User: My target is a Nostoc cAMP-binding domain, of the kind found in CRP and protein kinase regulatory subunits. Where does my 66-residue minibinder sit on it?

Target: MSLNKNALDQPANHLLATLPASDYERLVPHLKLVLLSSRQILHEAGERIAQVYFPNKAVVSIITTMEDGSTVEAGLVSNEGMVGIPVILGDNITTTTALVQIPDSAMQMDADILRSEFNRGTALQSVLLRYVQGMYTKESEF

Starting binder: SIKKRFWAEIYLIVKYLLYMKKPGKNFTKDAKQLLKLYREELKKDPKGSTKELAKKAFEIFKKINQ

Modelled complex:
């Protein structure tokens, strides 16, 4: 399986595609095109988040555990967002599990690099924060 | 629904930090501190509303960082 240079130049993930070209170009050396498998665990509750993911067509379920041990799906992440939001909040140990629900490709990045680039305060920060705000607004209307 | 609670916590923390009008290089450090304060308030009042707990946490956050 080979990297698709066109996927890096024109990402299918809409969050990355929204970035100004110069901002996206800073990220390219740190992005890797990966294939996500059905039921793959990207990170598990209680573990350190080492990588973040920008799904192209994959769909990732964010799962949280209730006090009684049951699990519920807290949200879905696809091409509009990023898996690993706790990283930008400084939460190195996740309280949720990220499970691939629909297999496809994603762009992968080291979590520490994502956090460093995010805290430069450029368009990446604005786009990610708008994503988080948008997710809450849609959920609150139900 | 339960998924609304997870995103609501994140959204409110982000909303209060944007109130500072200085995201940028300190955002993650400040978010970590605010999230910790929120979780402490939640332990004190587990049935409290997410909005009120986040507001209390933000008031403490401002005091600590002034």

Expert: Two binder helices and their connecting loop cover a largely hydrophobic, helical surface bordered by strands and loops. All structures and binding changes here are computed, not measured.

User: The first step is L18Q with R39K. Binder Leu18, in helix 1, grazes target Leu129 and Gln133; Arg39, in helix 2, forms a salt bridge with target Asp91. Is the binder likely to get stickier?

Expert: No, it is predicted to be less sticky, with no reliable pose. Lysine may replace arginine's bridge poorly, but either mutation could be responsible.

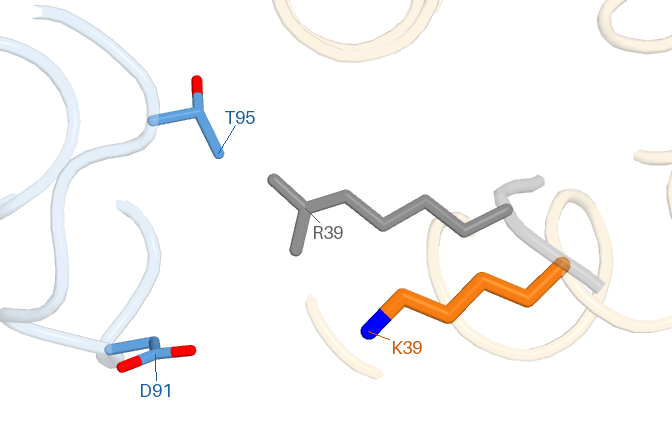
R39K near target Asp91 and Thr95, with the old side chain gray, the new one orange and target residues blue. Only one of the repeated predictions is pictured each time, with dashes for its possible hydrogen bonds; the text counts only contacts that most of the models share.

User: Which direction does affinity move with L18Q plus P23G? The binder's loop residue Pro23 brushes target Gln125.

Expert: Upward, in the prediction, making this the incumbent. Gln18 and Gly23 only graze the target, while binder Leu35 gains packing against target Asp91. Glycine may relax the loop. Since both steps include L18Q, suspicion for the earlier loss shifts toward R39K.

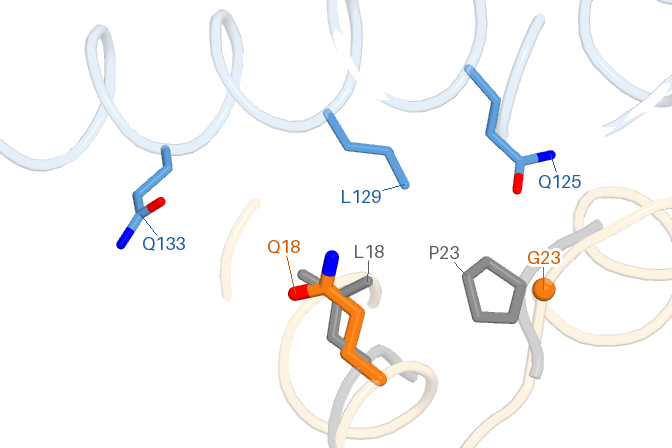
L18Q and P23G near target Gln125, Leu129 and Gln133.

User: Would G23H with R39Y help or hurt? Binder Gly23 skims target Gln125, and Arg39 still pairs with target Asp91.

Expert: They are predicted to hurt badly, leaving no dependable pose. Tyrosine cannot supply the bridge's positive charge, and histidine may restrict the loop.

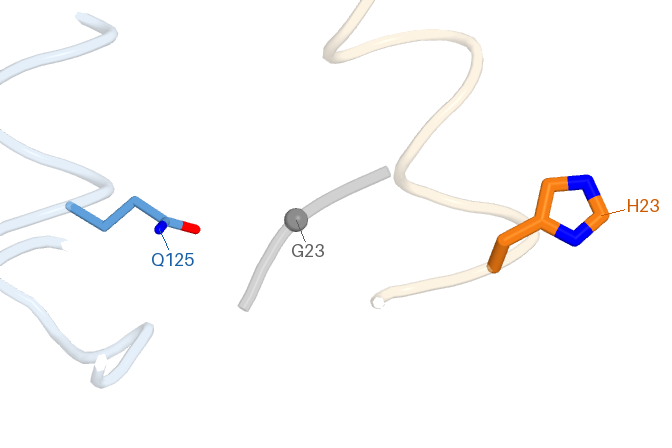
G23H near target Gln125, with the variant laid onto the earlier design's pose.

User: In binder helix 1, Trp7 rests against target Ile85, Tyr131, Met135, Tyr136 and Glu139, while Ile13 grazes target Leu89. Does W7Y with I13T lose affinity?

Expert: No, predicted affinity is roughly preserved, and the incumbent stays. Tyr7 meets target Ala74, Gly75 and Met135, while Thr13 makes no lasting contact. A smaller aromatic ring apparently suffices.

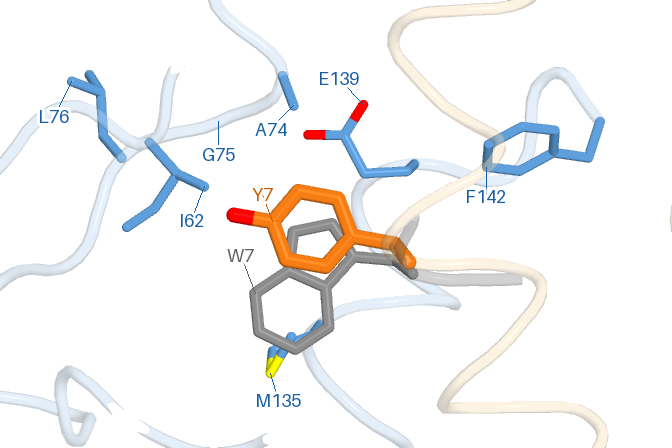
W7Y among target Ala74, Gly75, Met135 and Glu139.

User: In the binder's loop, Lys21 has no consistent target contact and Gly23 brushes target Gln125. Does K21G with G23P lose or gain affinity against the incumbent?

Expert: It loses much of its predicted affinity and cannot be placed reliably. Restoring proline may undo a useful loop shape, though K21G could also contribute.

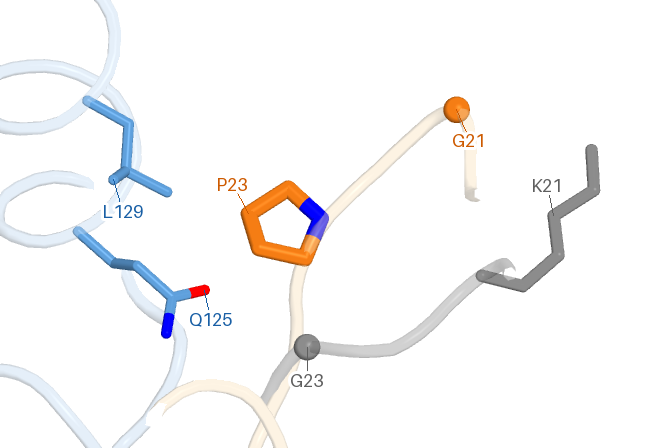
G23P and K21G with target Gln125 and Leu129.

User: Is F6Y with R39Q likely to make the binder stickier? Its Phe6, in helix 1, nestles against target Ile62, Ala74, Pro86 and Thr96; Arg39 bridges to target Asp91.

Expert: No, it is expected to be less sticky. Tyr6 keeps most of that packing but loses target Pro86, and Gln39 holds no steady contact. The missing bridge is a plausible cause, as is a hydroxyl in greasy surroundings.

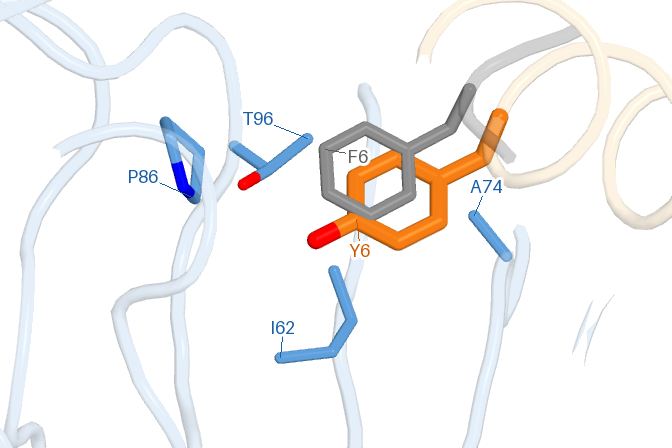
F6Y among target Ile62, Ala74, Pro86 and Thr96.

User: Which way does affinity move when F6M and R39I replace that same ring and salt bridge?

Expert: Sharply downward, by prediction, with no trustworthy pose. Methionine lacks the flat ring and isoleucine the charge, so both contacts may suffer.

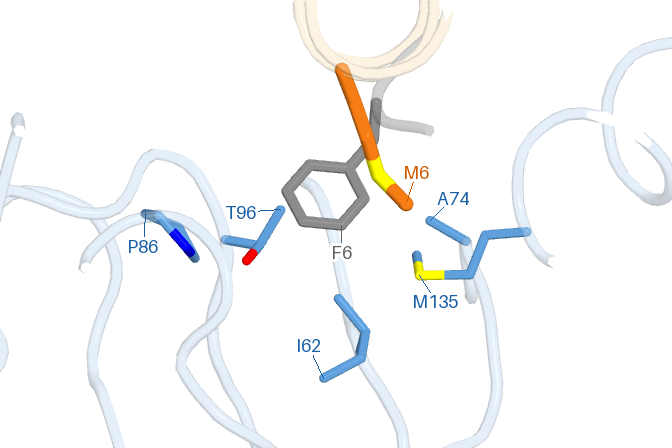
F6M among target Ile62, Ala74, Pro86, Thr96 and Met135.

User: Binder Lys3, in helix 1, lies against target Val72 and Ala74; Leu35, in helix 2, against target Asp91. Would K3F with L35R help or hurt?

Expert: Hurt, the prediction says. Phe3 keeps the same neighbors, and Arg35 even forms a salt bridge with target Asp91. However, binder Phe6 loses target Ile62 and Ala74, and Trp7 loses target Ile85, which may outweigh the new bridge.

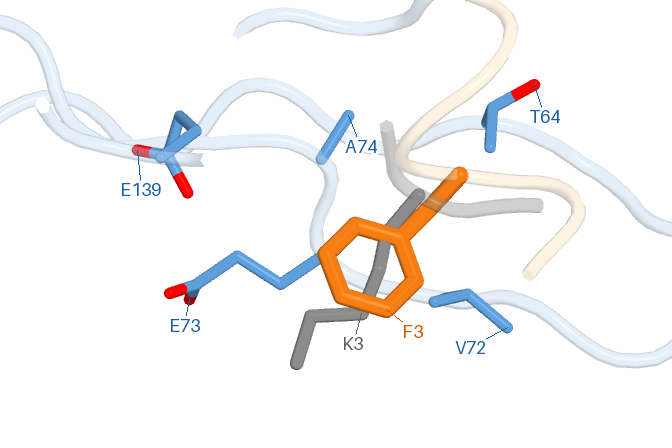
K3F near target Val72, Glu73 and Ala74.

User: Does V14T with N26D lose affinity? Binder Val14, in helix 1, contacts target Leu129 and Val132; Asn26, in the loop, grazes target Asn119.

Expert: No, it gains predicted affinity and becomes the incumbent. Thr14 retains target Leu129, and Asp26 remains peripheral. Binder Phe6, Tyr11 and Ile13 gain packing against target Ile85, Val132 and Leu89 respectively, though Ile10 loses target Ile85 and Thr28 loses a hydrogen bond to target Ile88. Helix 1 may settle better, but neither mutation can be credited alone.

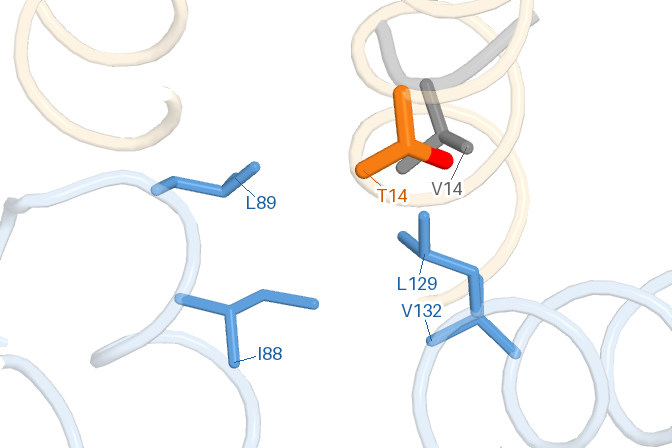
V14T among target Ile88, Leu89, Leu129 and Val132.

User: Binder Leu35 now touches target Leu89 and Asp91, beside the Arg39 bridge. Does L35S with R39K lose or gain affinity?

Expert: The prediction is a heavy loss, without a credible pose. Serine probably gives up packing, and lysine lacks arginine's broad hydrogen-bonding tip.

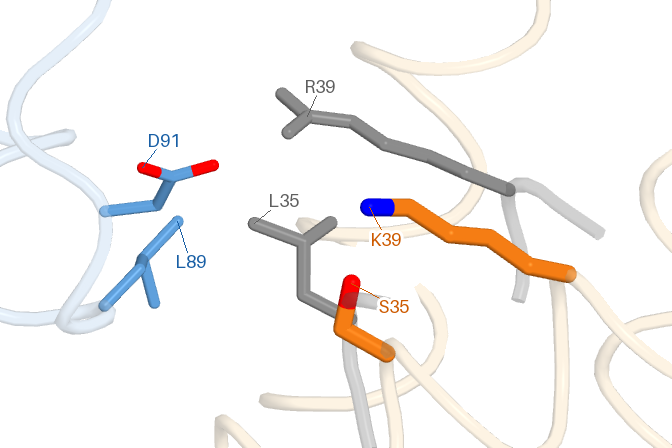
L35S and R39K near target Leu89 and Asp91.

User: In the binder's loop, the Gly24 backbone hydrogen-bonds to target Gln125, and Lys25 skims target Asn119. Is G24N with K25L likely to be stickier?

Expert: No, far less sticky as modelled. Both new residues merely brush target Asn119, the hydrogen bond disappears, and binder Thr28 loses packing against target Ile88 and Phe118. Glycine may permit a turn that positions helix 2.

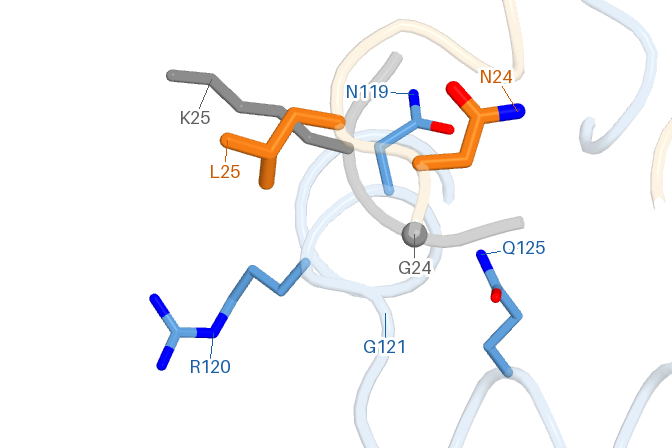
G24N and K25L near target Asn119, Gly121 and Gln125.

User: Where does affinity go with G24P and K32H? Besides that same glycine, this replaces Lys32 in binder helix 2, which touches target Gly90 and shares a backbone hydrogen bond with target Leu89.

Expert: Predicted affinity falls steeply, and the placement is uncertain. Proline may distort the turn; histidine's share is unclear.

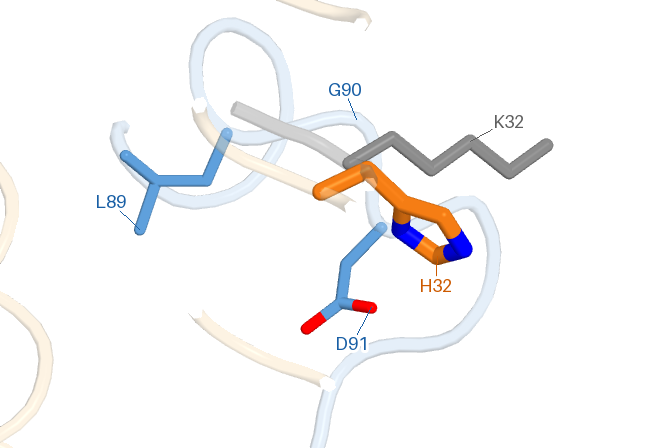
K32H near target Leu89, Gly90 and Asp91.

User: Would K21G with L35S help or hurt? Binder Lys21 lacks a steady partner, while Leu35 leans on target Leu89 and Asp91.

Expert: They are expected to hurt greatly, and no clear pose emerges. Lost leucine packing is plausible, but both mutations appear in earlier losing pairs and neither is tested alone.

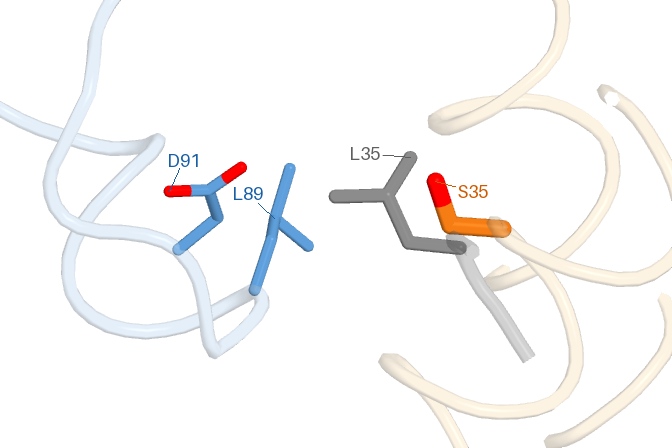
L35S near target Leu89 and Asp91.

User: Does K25T with T28N lose affinity? Binder Lys25 grazes target Asn119; Thr28, in helix 2, hydrogen-bonds to it and fits against target Ile88, Arg115 and Phe118.

Expert: Yes, the computed loss is large, with no reliable pose. Asparagine probably cannot reproduce threonine's compact pairing of a hydrogen-bonding hydroxyl and a packing methyl.

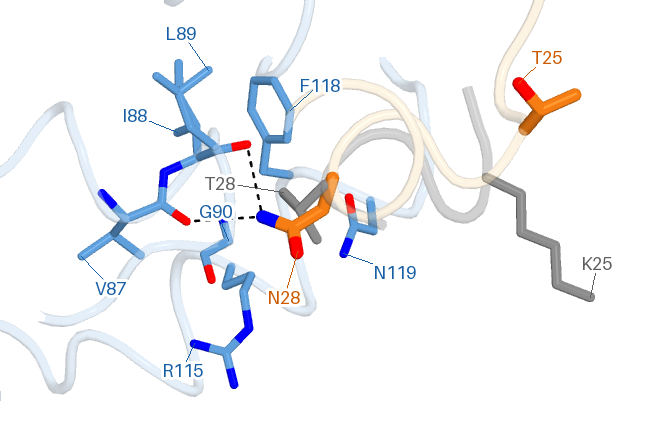
T28N and K25T near target Ile88, Arg115, Phe118 and Asn119.

User: Binder Tyr11, in helix 1, lies along target Val132, Gln133 and Tyr136; Ala31, in helix 2, meets target Leu89. Does Y11R with A31L lose or gain affinity?

Expert: It is predicted to lose a great deal, leaving the pose unresolved. Arginine may sacrifice aromatic packing, and leucine may crowd a space suited to alanine.

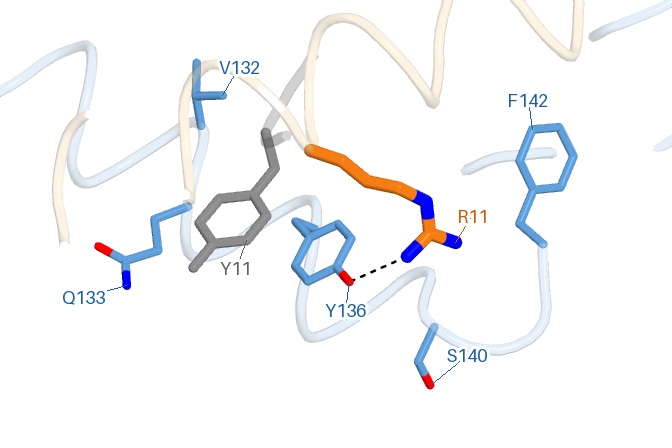
Y11R near target Val132, Gln133 and Tyr136.

User: Is T28N with L35F likely to make the binder stickier? Its Thr28 bonds to target Asn119, and Leu35 contacts target Leu89 and Asp91.

Expert: No, it is predicted to be much less sticky, again without a dependable pose. This adds suspicion to T28N, although phenylalanine could also be too bulky.

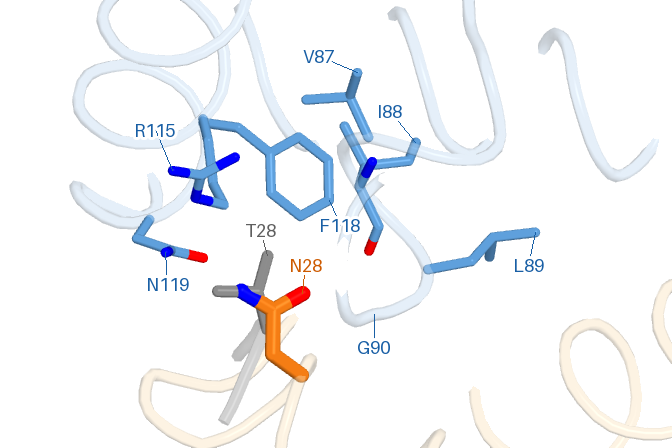
T28N near target Ile88, Arg115, Phe118 and Asn119.

User: Which design is best overall?

Expert: The incumbent carrying V14T, L18Q, P23G and N26D. It has a confidently modelled interface and far better predicted binding than the start.

Final binder: SIKKRFWAEIYLITKYLQYMKKGGKDFTKDAKQLLKLYREELKKDPKGSTKELAKKAFEIFKKINQ

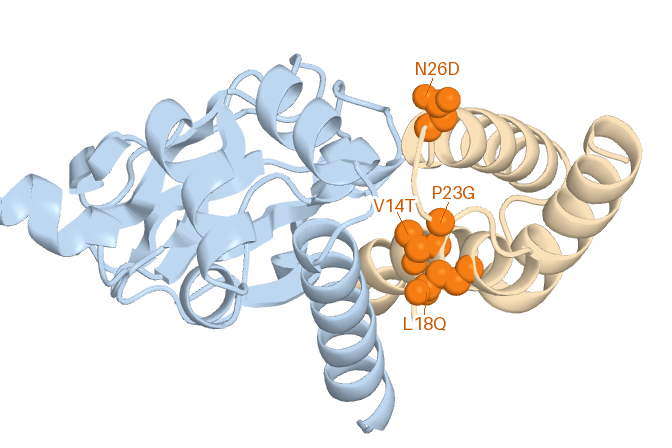
The final complex, with the target pale blue, the binder pale orange and side chains differing from the start as orange spheres.

User: What does this target want from a binder?

Expert: The predictions favor an aromatic, hydrophobic face on binder helix 1: Phe6, Ile10, Tyr11, and tryptophan or tyrosine at 7, with polar Thr14 and Gln18 accommodated beside target Leu129. In the binder's loop, they favor glycines at 23 and 24 and accept Asp26. On helix 2, they favor Thr28 bonding to target Asn119, small Ala31 and aliphatic Leu35 against target Leu89, the backbone of Lys32 bonding to that same leucine, and Arg39 pairing with target Asp91.

They argue against stiffening the loop, replacing binder Thr28, Leu35 or Arg39, or trading helix 1 packing for an extra salt bridge. Because the mutations come in pairs, each single-position preference remains an inference.